The target was a C-C motif chemokine from a catfish (Siluroidei), a member of a family of small proteins that guide immune cells. The binding site spanned a strand, a helix and the loop that follows that helix.

Target sequence: MDFKILLLLLCITFISVQGEAPRCCLSTAPVSRRMLRDVEDFYIQSSNGRCDIDALVLLIRGKKLCAPLWQLKPVERIITIKMAGRFPSPN

Starting design, a 73-residue minibinder: SPDEEYGIEALKRIKNYLENPKYLISKDLAANFLKIVIDISELAAKSESKEFKKIVKKEVSEILKLIKEKVQN

Predicted complex (target, then binder):
């Protein structure tokens, strides 16, 4: 068994999975406060690029959700709180 | 002081967030992170723990480098 061929096949499958273009949000809906508490990450989809509308794209529990841009500030606040954790202590 | 331990944990969480190439950072989010970093740096300046000061200096230096790189791109 040629190890170079096996390694090449692994690289091809890995690149193919990671090379897929992200799907654009076609519409947005507000995400509940409860779900926003679980936000892991976000990015901005711009209507000036590959996509037709602006959207706040949220990663929540491994799922991608399409939120309106006005939810950006709540999301940034939640991420900030998660980074701070227990710092500073309440006393 | 539990704030020193909590501060180190917070710096490491911020660094891990910034090291992830999938995660984006807005200017406002960067400012929020920097406020946390500043508060912990002030704690380090007042601390008598040389080990804590050393850890904070290292982590803050790495965070500032990461923020500069992400804001410029």
């Amino acid at each position: 068994m040629d190890f170079k061929i096996l390694l090449l096949l692994l690289c091809i499958t890995f690149i193919s999975v990671q090379g897929e273009a992200p799907r654009c949000c076609l519409s947005t809906a507000p995400v509940s406060r409860r779900m926003l508490r679980d936000v892991e990450d976000f990015y901005i989809q711009s209507s000036n690029g590959r996509c037709d509308i602006d959207a706040l794209v949220l990663l929540i529990r491994g799922k991608k959700l399409c939120a309106p841009l006005w939810q950006l500030k709540p999301v940034e606040r939640i991420i900030t709180i998660k980074m701070a954790g227990r710092f500073p202590s309440p006393n | 002081s539990p704030d020193e331990e909590y501060g180190i944990e917070a710096l490491k969480r911020i660094k891990n967030y910034l090291e992830n190439p999938k995660y984006l950072i807005s200017k406002d989010l960067a400012a929020n992170f920097l406020k946390i970093v500043i508060d912990i740096s002030e704690l380090a300046a007042k601390s008598e723990s040389k080990e804590f000061k050393k850890i904070v200096k290292k982590e803050v230096s790495e965070i500032l480098k990461l923020i500069k790189e992400k804001v410029q791109n």

The target's strand presented D41, F42 and Y43, its helix ran through K73, E76, I79, T80, M83 and A84, and its loop offered R86, F87, P88 and S89. The binder's first two helices lay against the target's helix and loop, while the loop joining them faced the strand.

All structures and binding effects here are model predictions, and experiments might show something different. Each mutant was compared with its parent sequence, the best design up to that point.

## Mutant 1: I36V

I36V, in the binder's second helix, was predicted to be damaging. Valine still touched the target's A84, as isoleucine had, but hydrogen bonds from binder Y17 to target D41 and from binder N32 to target T80 disappeared. The shorter side chain may have let the helix settle differently.

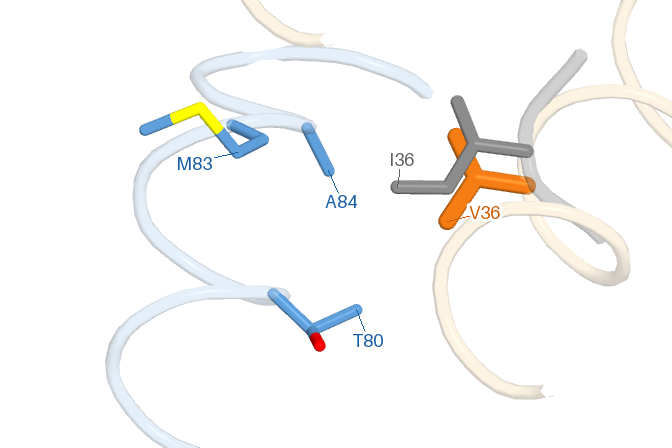
I36V beside the target's T80, M83 and A84, with the old side chain gray, the new one orange and target residues blue. Each close-up shows one of several predicted models, with close polar atoms joined by dashes; only those that persist from model to model count as bonds in the text.

## Mutant 2: S26D

The model predicted S26D, in the binder's loop, to be severely damaging. Serine had hydrogen-bonded to the target's E76, whereas the mutant could not be placed reliably on the target. Aspartate probably brought an unwelcome negative charge to a glutamate that already had binder D28 nearby.

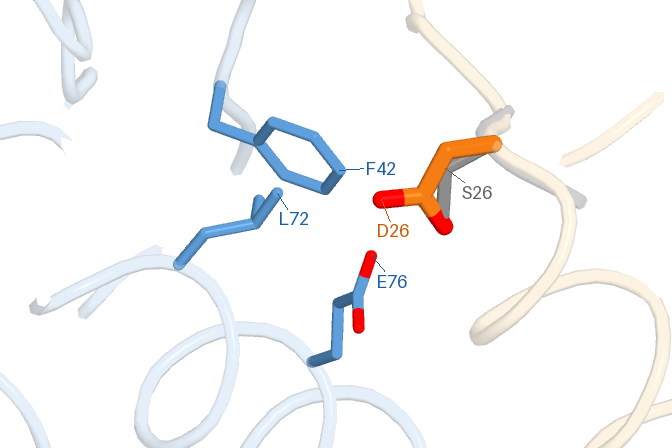
S26D laid onto the parent's pose, with the target's F42, L72 and E76.

## Mutant 3: L24Y

L24Y was predicted to be highly damaging. Leucine in this loop position had rested against the target's Y43, and tyrosine met F42 instead. The larger ring may have fitted poorly beside the strand, though the change of partner hardly explains so large an effect.

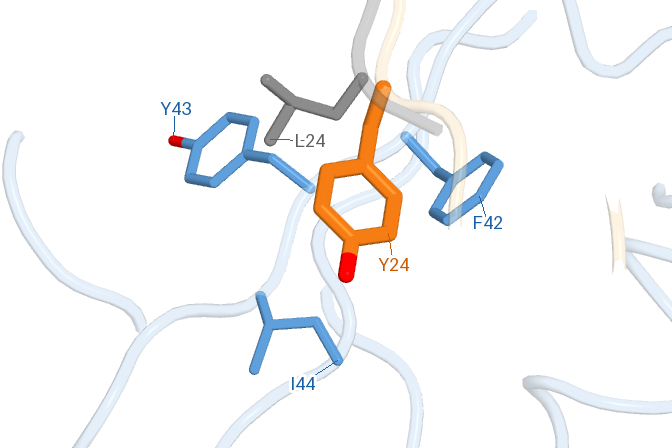
L24Y alongside the target's F42, Y43 and I44.

## Mutant 4: L24I

L24I was predicted to be tolerated, with no gain, so leucine stayed. Isoleucine gave up the target's Y43 and only grazed F42, and binder Y17 lost its hydrogen bond to target D41. Both contacts seemed dispensable here, suggesting that tyrosine's problem had been its own bulk or shape.

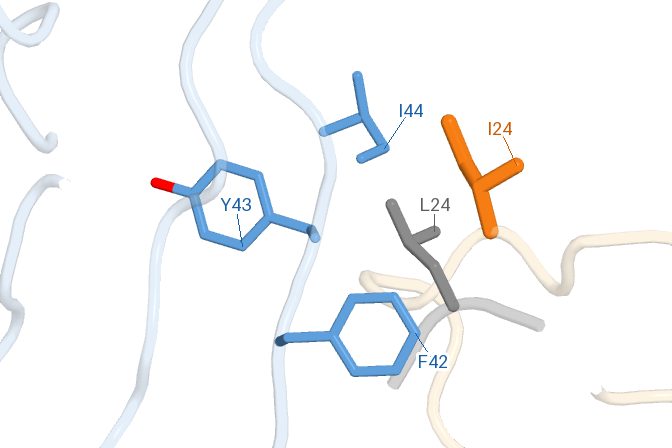
L24I next to the target's F42, Y43 and I44.

## Mutant 5: Y23K

Y23K was predicted to be advantageous and entered the parent sequence. Tyrosine had leaned against the target's D41, while lysine formed a salt bridge with it. Pairing with the carboxylate apparently outweighed the loss of contacts between binder L24 and target Y43, and between binder L29 and target I79.

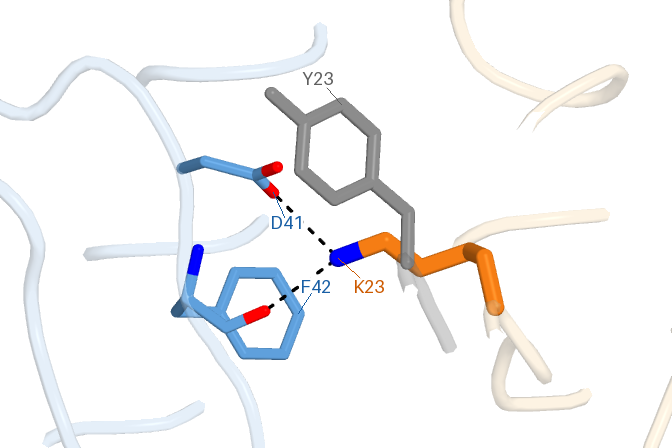
Y23K with the target's D41 and F42, the old binder laid onto the new pose.

## Mutant 6: G7V, D28Y and F33G

Together, G7V, D28Y and F33G were predicted to be severely damaging, and no dependable complex emerged. In the parent, G7 had brushed the target's F87, D28 had paired with its K73, and F33 had covered its I79 and M83. Crowding, a lost charge pair or a hydrophobic cavity could each have contributed.

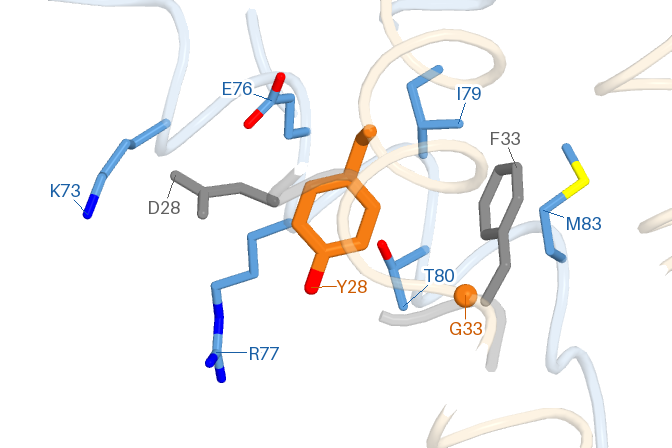
D28Y and F33G overlaid on the parent's pose, with the target's K73, E76, R77, I79, T80 and M83.

## Mutant 7: D3Q, R13E and F33Y

The combination of D3Q, R13E and F33Y was predicted to be very damaging, leaving the binding mode uncertain. Binder D3 had touched target P88, and F33 had lain against target I79 and M83. Binder R13 had hydrogen-bonded to the backbone of target K82, M83 and A84. Glutamate cannot donate such bonds to carbonyls at a helix end, making R13E a plausible culprit, although it was not isolated.

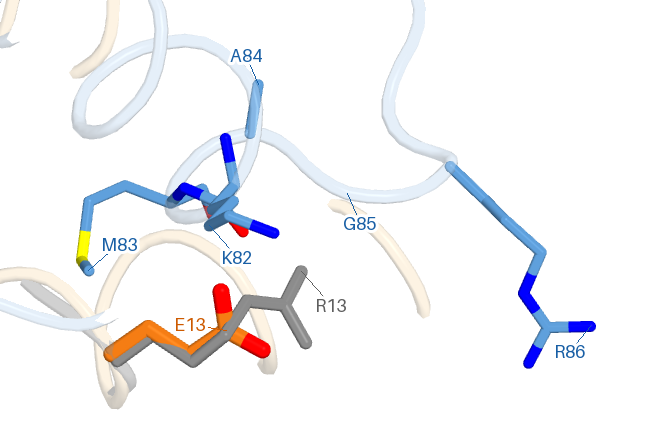
R13E placed on the parent's pose, near the target's K82, M83, A84, G85 and R86.

## Mutant 8: I36Y

I36Y was predicted to be neutral and was not retained. Tyrosine reached beyond the target's A84 to T80, F87, S89 and P90. However, binder R13 lost its bonds to the backbone of target K82 and A84, and binder F33 shifted from target I79 toward T80. The added surface seems to have been offset by these rearrangements.

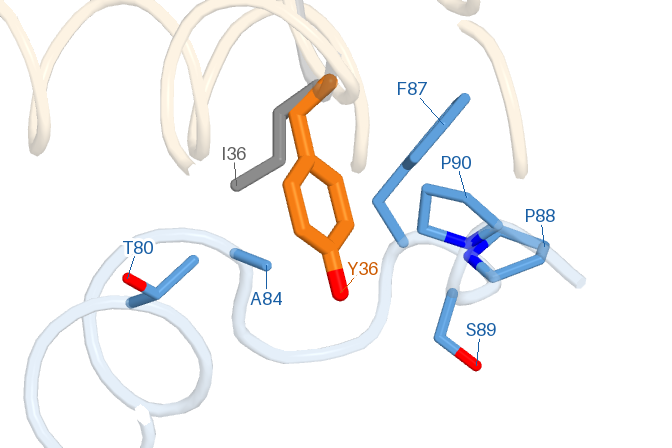
I36Y among the target's T80, A84, F87, P88, S89 and P90.

## Mutant 9: R13K, D28E and L29A

R13K, D28E and L29A were jointly predicted to be strongly damaging, and the model found no convincing way to dock the mutant. Charges were preserved, but lysine lacks the broad donor group that R13 had offered the target's backbone, and glutamate reaches farther than D28 had needed to meet target K73. Alanine also removed most of a side chain that had touched target F42 and E76. The blame could not be apportioned.

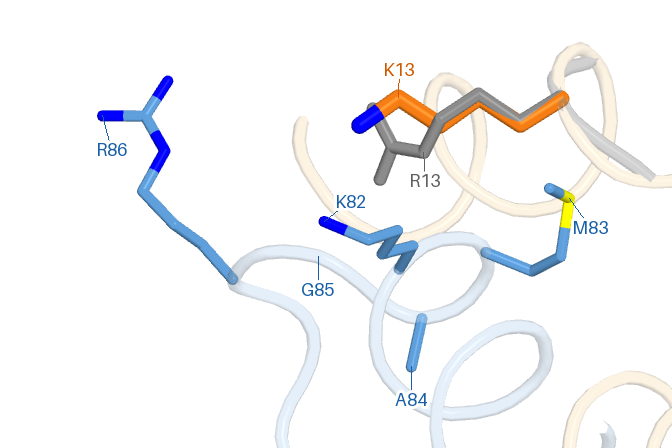
R13K superposed on the parent's pose, with the target's K82, M83, A84, G85 and R86.

## Mutant 10: P21R

P21R, in the binder's loop, was predicted to be advantageous and was carried forward alongside Y23K. Proline had made no consistent contact. Arginine formed a salt bridge with the target's D41 and a hydrogen bond to the backbone of F42, while binder K23 left D41 to lie against target Y43. Arginine's ability to engage both the acid and the strand backbone probably explained the gain.

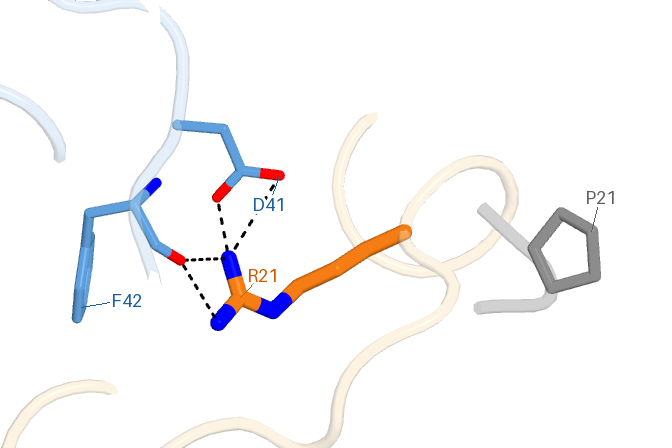
P21R by the target's D41 and F42, with the old binder laid onto the new pose.

## Mutant 11: Q72E

Near the binder's C-terminus, Q72E was predicted to be tolerated. Neither residue made lasting contact with the target, so the added charge presumably faced solvent. The parent sequence was unchanged.

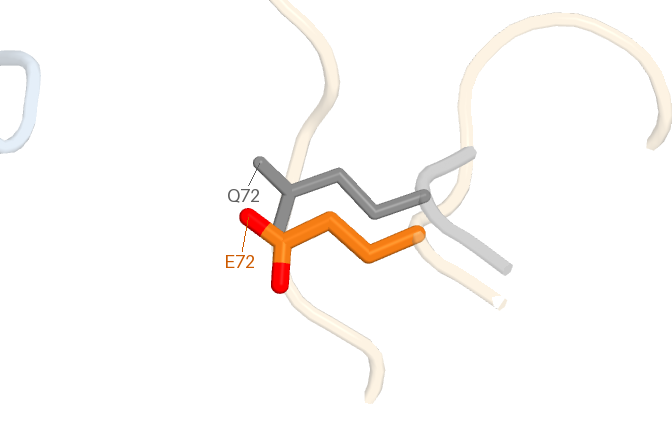
Q72E, with no target residue close enough to be drawn.

## Mutant 12: L29E

L29E was predicted to be severely damaging. Leucine had sat against the target's F42 and E76, and with glutamate the binder had no well-defined position. A carboxylate would be poorly solvated beside the aromatic ring and repelled by the neighbouring acid.

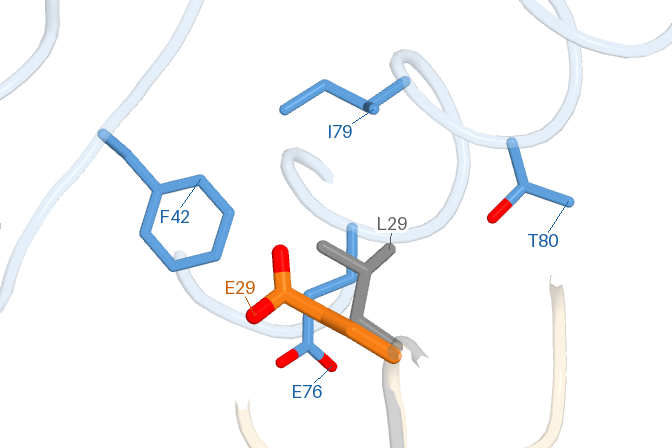
L29E laid onto the parent's pose, with the target's F42, E76, I79 and T80.

## Mutant 13: Y6L, R21S and N32D

Combining Y6L, R21S and N32D was predicted to be highly damaging, with no reliable bound arrangement. Binder Y6 had contacted target R86 and F87, R21 had held target D41 and the F42 backbone, and N32 had hydrogen-bonded to target T80. Losing the arginine was a likely cause, given its earlier benefit, but this mutant could not separate the effects.

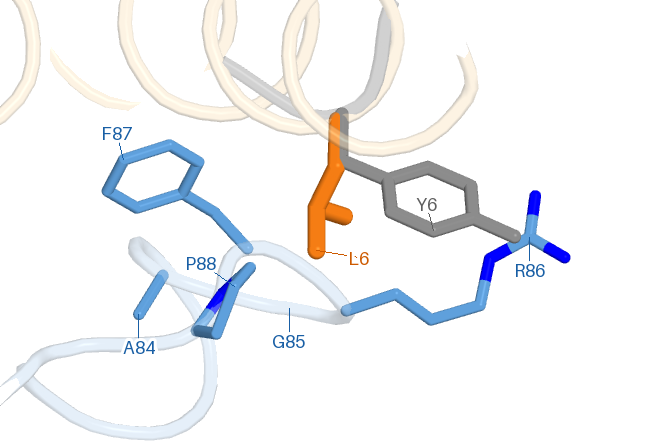
Y6L overlaid on the parent's pose, beside the target's A84, G85, R86, F87 and P88.

## Mutant 14: N32D

On its own, N32D was predicted to be tolerated, though it was not kept. Aspartate stayed against the target's T80 but lost asparagine's hydrogen bond to it. That bond apparently mattered little, and N32D alone could not account for the previous result.

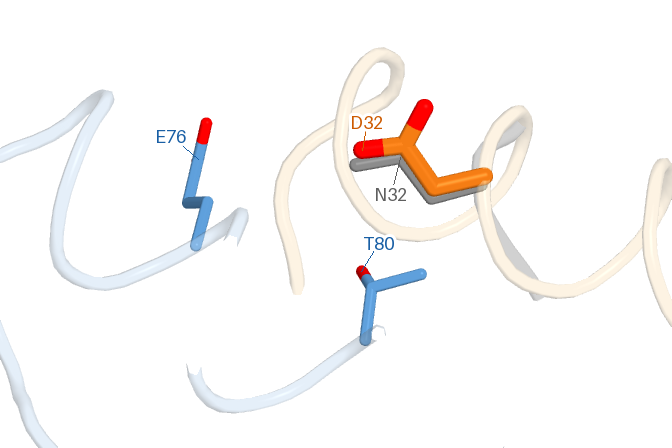
N32D with the target's E76 and T80.

## Mutant 15: Y6D

Y6D, in the first helix, was predicted to be neutral, so tyrosine remained. Aspartate kept the contacts with target R86 and F87, adding a salt bridge to R86 and a hydrogen bond to S89. Binder D3 also bonded to target S89 but left P88, and binder L43 lost target F87. Polar gains may have balanced lost packing.

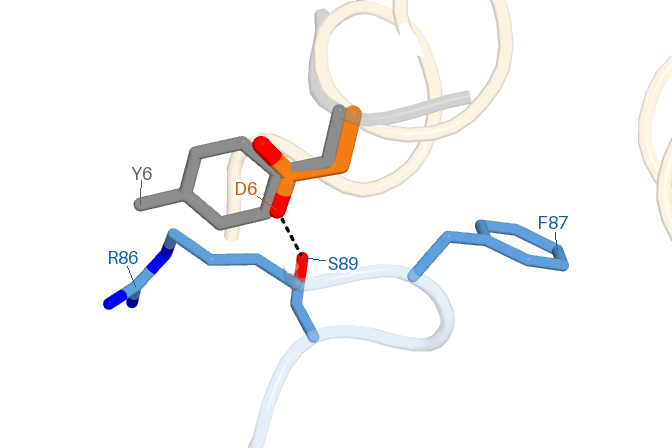
Y6D near the target's R86, F87 and S89.

## Mutant 16: A10V

A10V was predicted to be strongly damaging. Like alanine, valine touched the target's A84. Binder Y6 gained a bond to that residue's backbone and L29 regained target I79, but binder D3, F33 and D39 lost target P88, I79 and F87, respectively. A larger, wholly nonpolar group may have suited the end of the target's helix poorly, although the contacts do not fully explain the size of the penalty.

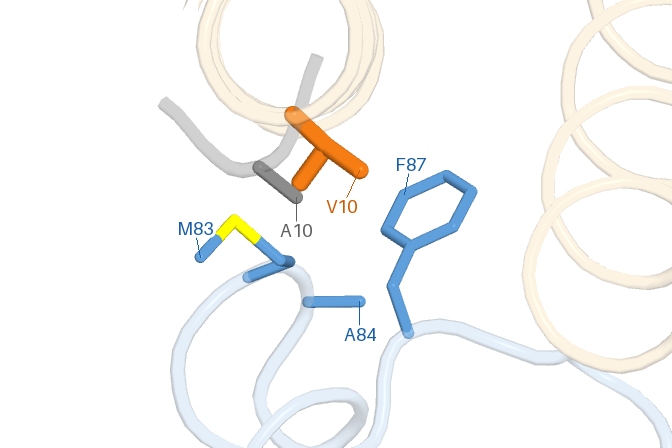
A10V beside the target's M83, A84 and F87.

## Mutant 17: A10T, S26G and L29F

A10T, S26G and L29F together were predicted to be advantageous, and all joined the parent sequence. Threonine, similar in size to valine, kept alanine's contact with target A84 and added a hydrogen bond to its backbone, perhaps paying for the extra bulk. Glycine gave up serine's bond to target E76. Phenylalanine retained leucine's contacts with target F42 and E76 and extended to I79.

Elsewhere, binder D3 gained contact with target F87 and hydrogen bonds to S89, and D28 was no longer close to target E76. Binder F33 lost target I79, and I36 lost target A84. No single mutation could be credited with the improvement.

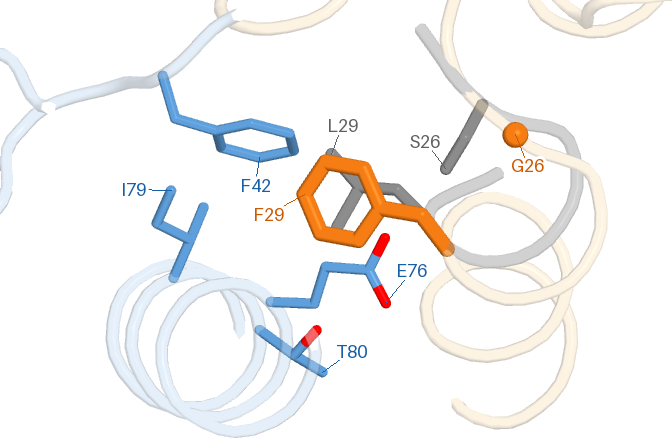
L29F and S26G with the target's F42, E76, I79 and T80.

## Mutant 18: R21D

R21D was predicted to be severely damaging, and the mutant could not be positioned with any certainty. It removed arginine's salt bridge to target D41 and its bond to the F42 backbone. Since proline had been workable here, repulsion between the aspartates probably added to the loss.

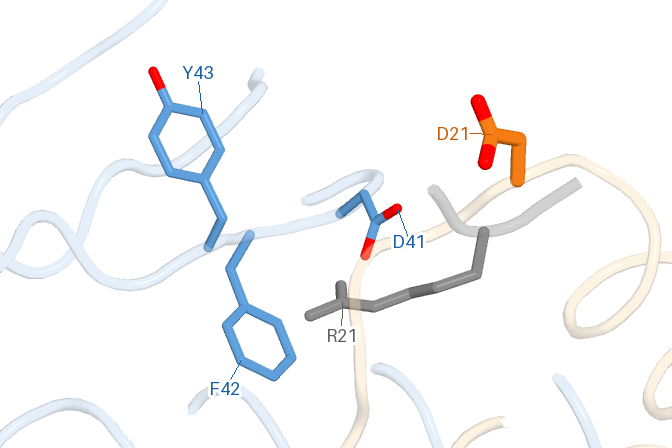
R21D placed on the parent's pose, with the target's D41, F42 and Y43.

## What the target wants from a binder

The best design was mutant 17, carrying A10T, P21R, Y23K, S26G and L29F. It was predicted to be far better than the starting design, and its interface was modelled with confidence.

Final sequence: SPDEEYGIETLKRIKNYLENRKKLIGKDFAANFLKIVIDISELAAKSESKEFKKIVKKEVSEILKLIKEKVQN

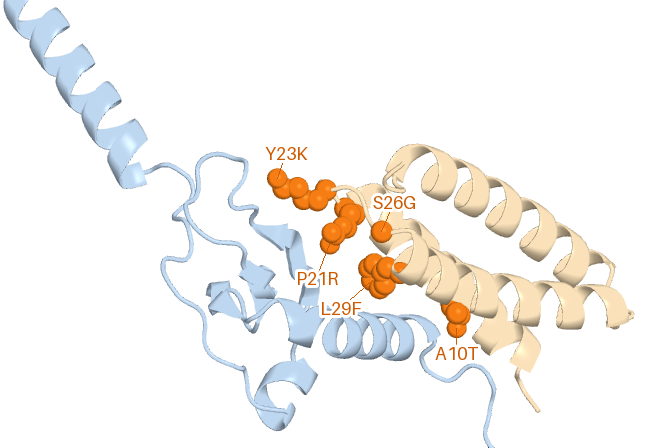
The final complex, with the target pale blue, the binder pale orange and side chains that differ from the start as orange spheres.

At the target's strand, the predictions favored positive charge in the binder's loop. R21 engaged D41 and the F42 backbone, with K23 lying against Y43. Each was beneficial when introduced alone.

Along the target's helix, they favored a hydrophobic core: binder F29 over F42 and I79, with I14, Y17 and F33 around M83. Binder R13 and T10 supplied hydrogen bonds to the backbone at the helix end, and D28 paired with K73. Support for these choices was less direct, since they were either never varied or came from combined mutations.

At the target's loop, the favored design kept binder D3 bonded to S89, E9 paired with R86, and Y6, D39 and I40 against F87. There was some latitude, with aspartate tolerated at binder positions 6 and 32, isoleucine at 24 and tyrosine at 36.

The predictions argued most strongly against acids at binder positions 21, 26 and 29, which faced the target's D41 or E76. They also disfavored valine at binder positions 10 and 36 and tyrosine at 24, and every combination that replaced R13 or F33 fared badly.